Tuning a nanobody against a helix-turn-helix domain

A binding site made of short strands, loops and a bit of helix poses a mixed chemical problem. Its greasy side chains offer something to bury, but they lie among charges and backbone groups that need new partners once water is pushed away. The site here belongs to a helix-turn-helix type 11 domain-containing protein from Clostridiaceae, and the binder is a nanobody.

Target sequence, possibly one domain of the protein: MSKIGISLKILNILLDENIHKTDEISEKVEIPKRIVRWYINGLLEAGMYIESFTGRYGGYVLKKEYCQNNVYKLLTSKSNIKNSAT

Starting nanobody: EVQLVESGGGLVQPGRSLTLSCAASGFTVSNYPHGWYRQAPGKQRELVAAIGRRVIAYADSVKGRFTISRDNAKNSIYLQMNSLRPEDTALYYCARSGPGGYDDDDAVWGQGTQVTVSS

All structures and binding effects below are computed, and none has been measured. Numbering runs sequentially along each chain, not by an antibody scheme. Residues belong to the binder unless marked as the target's, and the parent is always the best design so far.

The first mutant is R53->N + R54->F + G100->N. Both CDR2 arginines hydrogen-bond through their backbones to target E51, and R54 lies against target Y49 and Y66. G100 in CDR3 has no regular partner. With these swaps, binding is predicted to be disfavoured. The mutant cannot be placed reliably on the target, so the cause is unclear.

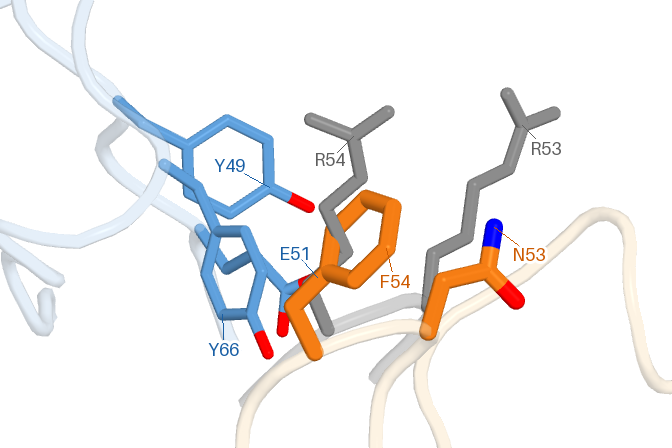
R54->F and R53->N near target Y49, E51 and Y66, with old side chains gray, new ones orange and target residues blue. These views use one predicted model apiece and draw its polar contacts as dashes; a bond that most other predictions lack is treated as absent in the text.

P33->K + R54->H changes a CDR1 proline resting on target F53 and the arginine beside target Y49 and Y66. The pair is expected to leave the nanobody about as able to bind, and the parent stays. K33 keeps the ring contact and bonds to the backbone of target S52, D60 gains a bond to target N18, and H54 reproduces the arginine's contacts. Histidine seems an adequate substitute, though extra hydrogen bonds bring no evident gain.

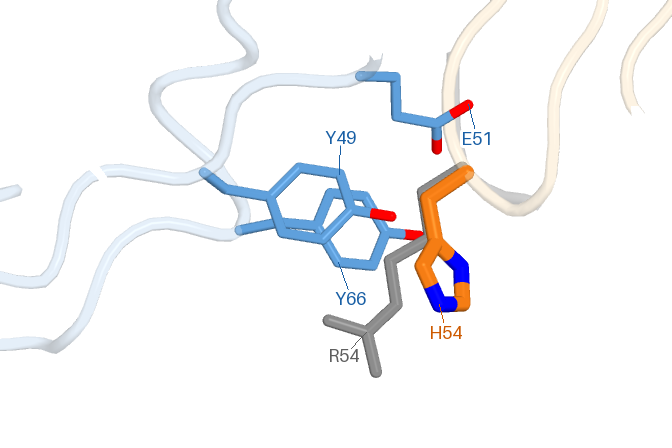
R54->H beside target Y49, E51 and Y66.

R54->N + V55->I + S97->R alters that arginine again, along with a CDR2 valine among target E51, F53, V61 and K63, and a CDR3 serine bonded to the backbone of target T54. In the prediction it performs worse than the parent. No dependable complex emerges, so crowding at 55 or 97 is only a guess.

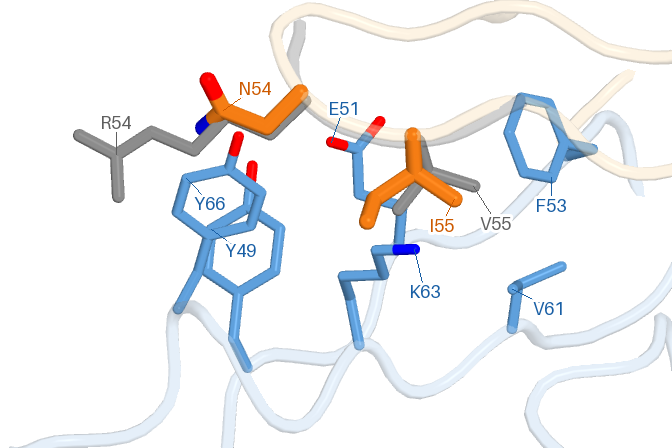
V55->I and R54->N overlaid on the parent's pose, with target Y49, E51, F53, V61, K63 and Y66.

G52->H + S97->F + G101->K replaces the same serine and two glycines, G52 grazing target E51 and F53, and G101 grazing target S52, T54 and G55. This is probably a worse binder, by the calculation. Its placement is uncertain, but three larger side chains may cost both room and loop flexibility.

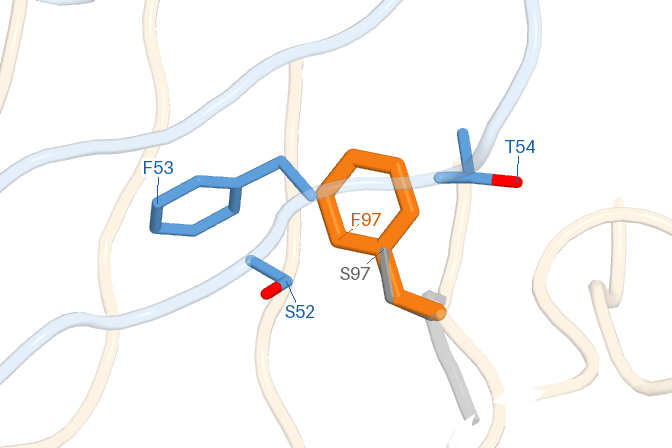
S97->F overlaid on the parent's pose, with target S52, F53 and T54.

R54->H + A59->I + G100->N combines two swaps seen earlier with one at a CDR2 alanine that brushes target I19. The predicted binding outlook is positive, and this becomes the parent. H54 keeps the arginine's contacts, I59 lightly reaches target I19 and K21, N100 grazes target S52, and V55 loses target K63. These small changes do not explain the gain or single out a swap.

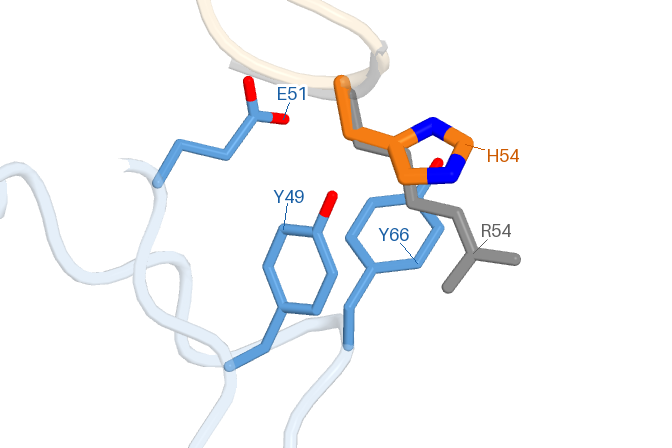
R54->H with target Y49, E51 and Y66.

In A57->I + G101->W + D104->Q, the CDR2 alanine starts against target I19 and V61, the glycine skims target S52 to T54, and the CDR3 aspartate bonds to target T54 and the backbone of target G55. Binding is predicted to be strongly disfavoured. With no trustworthy geometry, excess bulk and loss of the aspartate's bonds both remain possible causes.

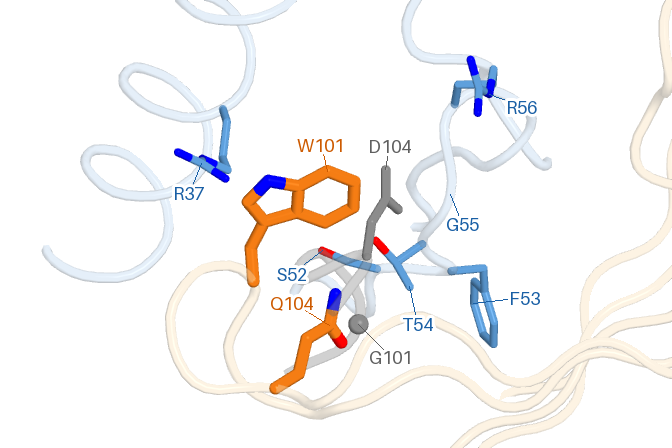
G101->W and D104->Q overlaid on the parent's pose, with target R37 and S52 through R56.

H54->P + I59->A + N100->G restores two lightly contacting residues and puts proline where histidine meets target Y49, Y66 and E51. This is expected to leave the nanobody far less able to bind, and no clear binding mode is found. Only the proline differs from the starting design, which makes it the main suspect. It restricts the backbone and lacks an amide hydrogen, either of which could upset the bond to target E51.

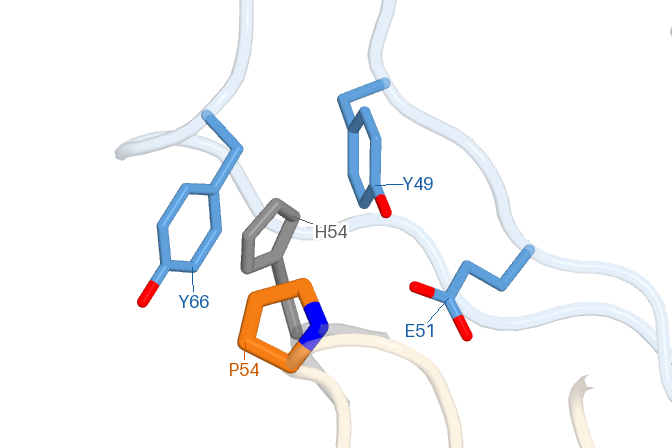
H54->P near target Y49, E51 and Y66.

R53->G + I59->Y changes an arginine whose backbone bonds to target E51 and the isoleucine near target I19 and K21. As modelled, it does worse than the parent. Glycine might loosen CDR2, but the complex is too uncertain to separate that from the tyrosine's effect.

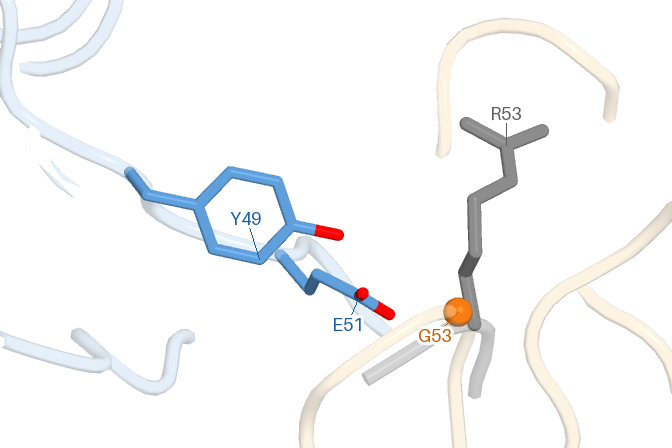
R53->G near target Y49 and E51.

S97->W + D103->N acts on CDR3, where the serine touches target F53 and T54 and bonds to the latter's backbone, and the aspartate just reaches target T54. The calculation calls this a probable improvement, and it becomes the parent. The nanobody shifts, with W97 against target F53, Y58 pairing backbones with target I19, and D60 bonding to target N18 despite nearing the like-charged target D16. P33 leaves target F53, Y37 loses its bond to target T54, and L47 leaves target G58. The benefit may come from the whole reseating as much as from the new aromatic contact.

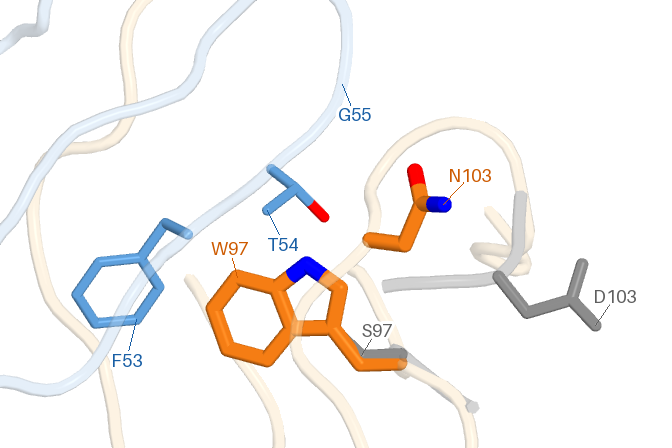
S97->W and D103->N with target F53, T54 and G55, the old binder overlaid on the new pose.

R53->N + V55->R replaces an arginine that now has no lasting contact and a valine touching target E51. The predicted outlook is strongly negative. N53 stays free, while R55 forms a salt bridge with target E51, bonds to target Y49 and lies along target K63 and Y66. These attractive contacts do not explain the loss, although strain or the cost of stripping water from the charges could outweigh them.

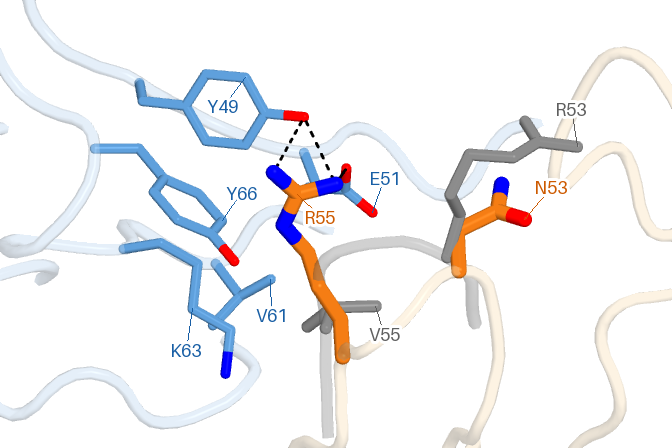
V55->R and R53->N with target Y49, E51, V61, K63 and Y66.

R53->N + V55->R + I56->P repeats that pair and also changes a CDR2 isoleucine that grazes target K63. Binding is predicted to be favoured, and all three swaps carry forward. R55 now forms salt bridges with target E17 and E65, and its backbone bonds to target K63. Neither N53 nor P56 holds the target, yet proline is the only difference from the previous mutant. It probably shapes the loop so that the arginine reaches a more suitable acidic patch.

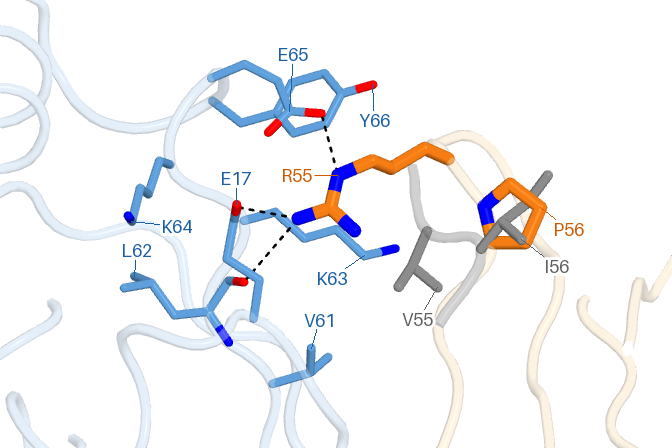
V55->R and I56->P with target E17 and V61 through Y66.

H54->N + R55->V + N103->D replaces that arginine, the histidine on target Y49 and Y66, and an asparagine skimming target T54 and G55. The nanobody is expected to be far less able to bind. V55 keeps the backbone bond but loses both salt bridges, plausibly the main cost. N54 bonds to target Y49 and E51 but no longer rests against that tyrosine, and D103 touches target T54.

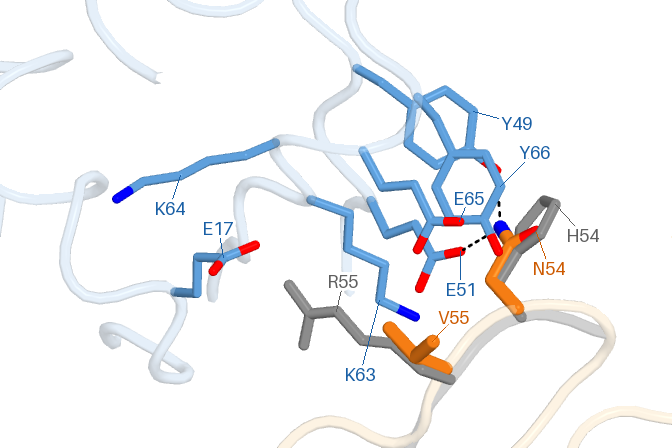
R55->V and H54->N with target E17, Y49, E51, K63, E65 and Y66.

Y102->S + N103->V + D104->T rewrites that asparagine and its neighbours, both of which pair backbones with target T54. Y102 also covers target E51 to F53, while D104 bonds to the backbone of target R56 and Y57. The computed performance is far worse than the parent's. No reliable complex results, perhaps because the ring and the carboxylate anchor CDR3.

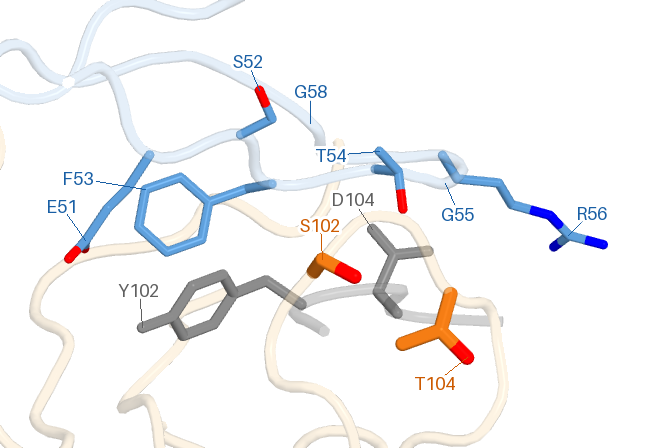
D104->T and Y102->S overlaid on the parent's pose, with target E51 through R56 and G58.

P33->K + W97->Y changes the now unengaged proline and the tryptophan on target F53. This is predicted to be a better binder and becomes the parent. K33 finds no stable partner, Y97 only brushes target F53, Y102 loses target S52, and framework E46 gains contact with target K21. The swapped residues' own contacts do not explain the gain, so it may be indirect.

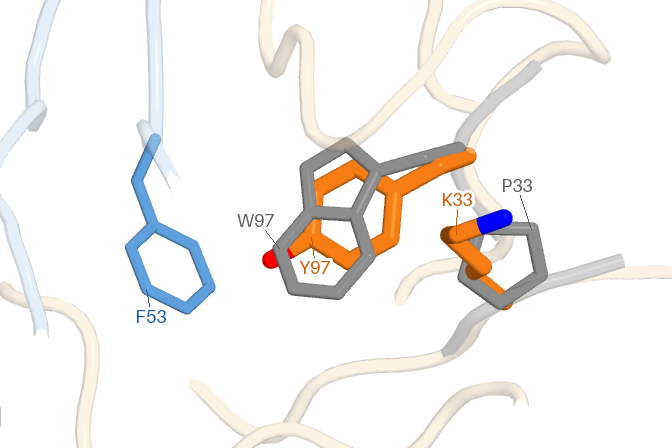
W97->Y and P33->K with target F53.

N103->D + D104->F changes the asparagine near target T54 and G55 and the aspartate holding the target's R56 and Y57 backbone. The computed outlook is strongly negative. F104 keeps the backbone pairing with target T54 and lies against the loop, but the carboxylate's bonds vanish, and D103 stays peripheral. Y37 and R45 also lose target Y57, and E46 loses target K21. Moving the charge one position apparently cannot replace it.

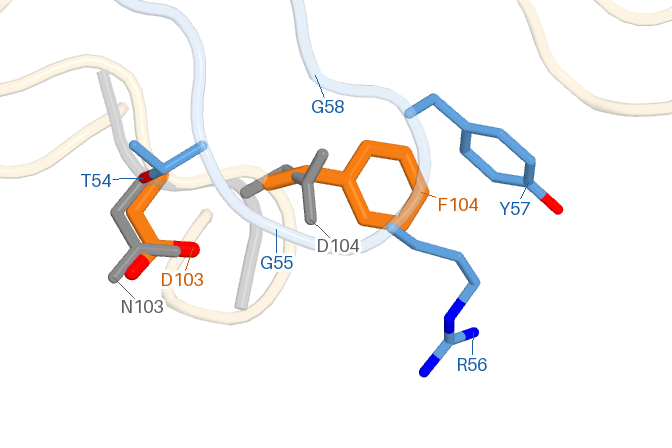
D104->F and N103->D with target T54 through G58.

A57->V + D104->Y + D105->G alters the same aspartate, the alanine on target I19 and V61, and a second aspartate grazing target G55 and R56. Binding is predicted to be strongly disfavoured. V57 adds target F53 and N103 bonds to target T54, but Y104 loses the bonds to target R56 and Y57, and G105 disengages. Y37, E46 and R55 lose packing with target Y57, K21 and E17, respectively. Again, a ring seems a poor substitute for the carboxylate.

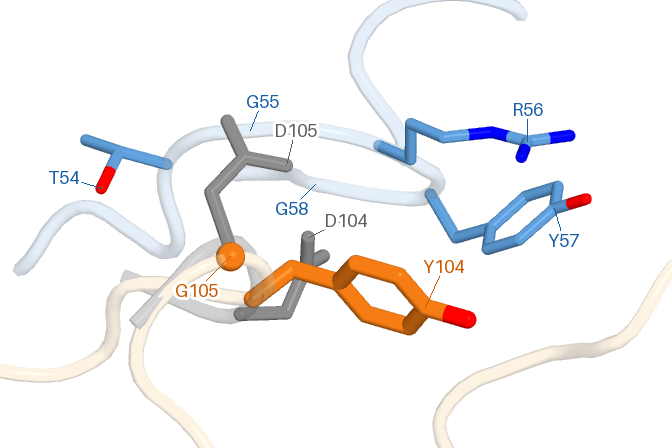
D104->Y and D105->G with target T54 through G58.

A57->L + D105->G changes that alanine and the lightly contacting aspartate while keeping D104. It is expected to leave the nanobody far less able to bind. L57 additionally reaches target F53 and K63, and G105 makes no lasting contact. H54 loses its bond to target Y49, R55 its packing with target E17, and E46 its contact with target K21. Leucine may wedge the surfaces apart, though the glycine could also unsettle CDR3.

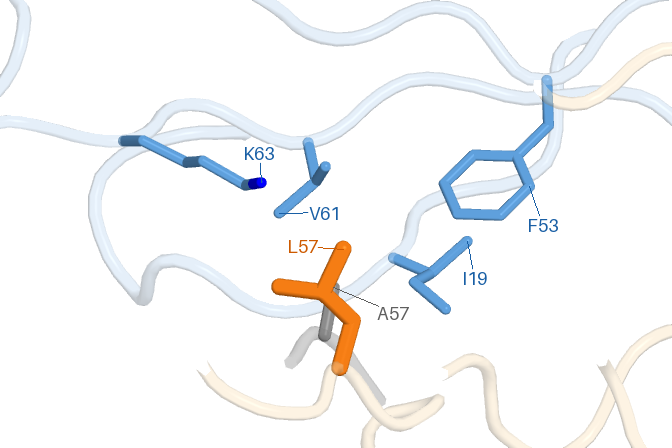
A57->L with target I19, F53, V61 and K63.

The best design is therefore the parent produced by P33->K + W97->Y, predicted to bind far better than the start, with a confidently modelled interface. Altogether it carries P33->K + R53->N + R54->H + V55->R + I56->P + A59->I + S97->Y + G100->N + D103->N.

Final nanobody: EVQLVESGGGLVQPGRSLTLSCAASGFTVSNYKHGWYRQAPGKQRELVAAIGNHRPAYIDSVKGRFTISRDNAKNSIYLQMNSLRPEDTALYYCARYGPNGYNDDDAVWGQGTQVTVSS

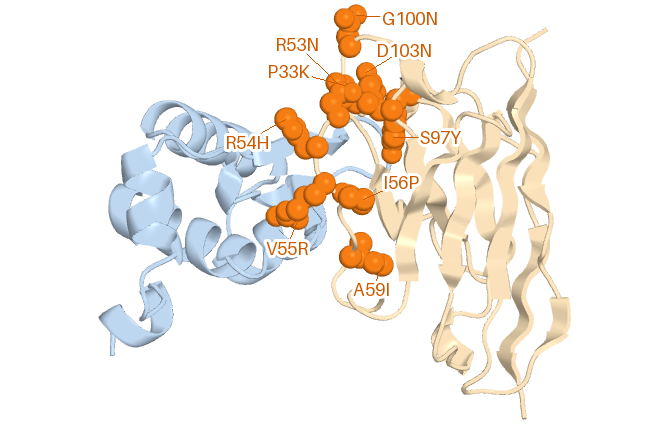
The final complex, with the target pale blue, the binder pale orange and side chains that differ from the start as orange spheres.

The predictions favour a binder that covers the target's hydrophobic patch and secures the polar groups around it. L47, A50, A57 and I59 together cover target I19, F53 and V61, while framework Y37, Q44 and R45 meet target Y57. CDR2 does best with histidine at 54 against the target's tyrosines and arginine at 55, supported by proline at 56, between target E17 and E65. In CDR3, tyrosine at 102 lies over target E51 and F53, aspartate at 104 accepts hydrogen bonds from the target's loop backbone, and both pair backbones with target T54. E46 forms a salt bridge with target K21, Y58 pairs backbones with target I19, and binder D60 and K63 bond to target N18.

The same predictions argue against enlarging A57, replacing D104 or putting proline at 54, although each was tried alongside other swaps. They also disfavour arginine at 55 without the neighbouring proline, which suggests that where a side chain points matters more here than how much it touches.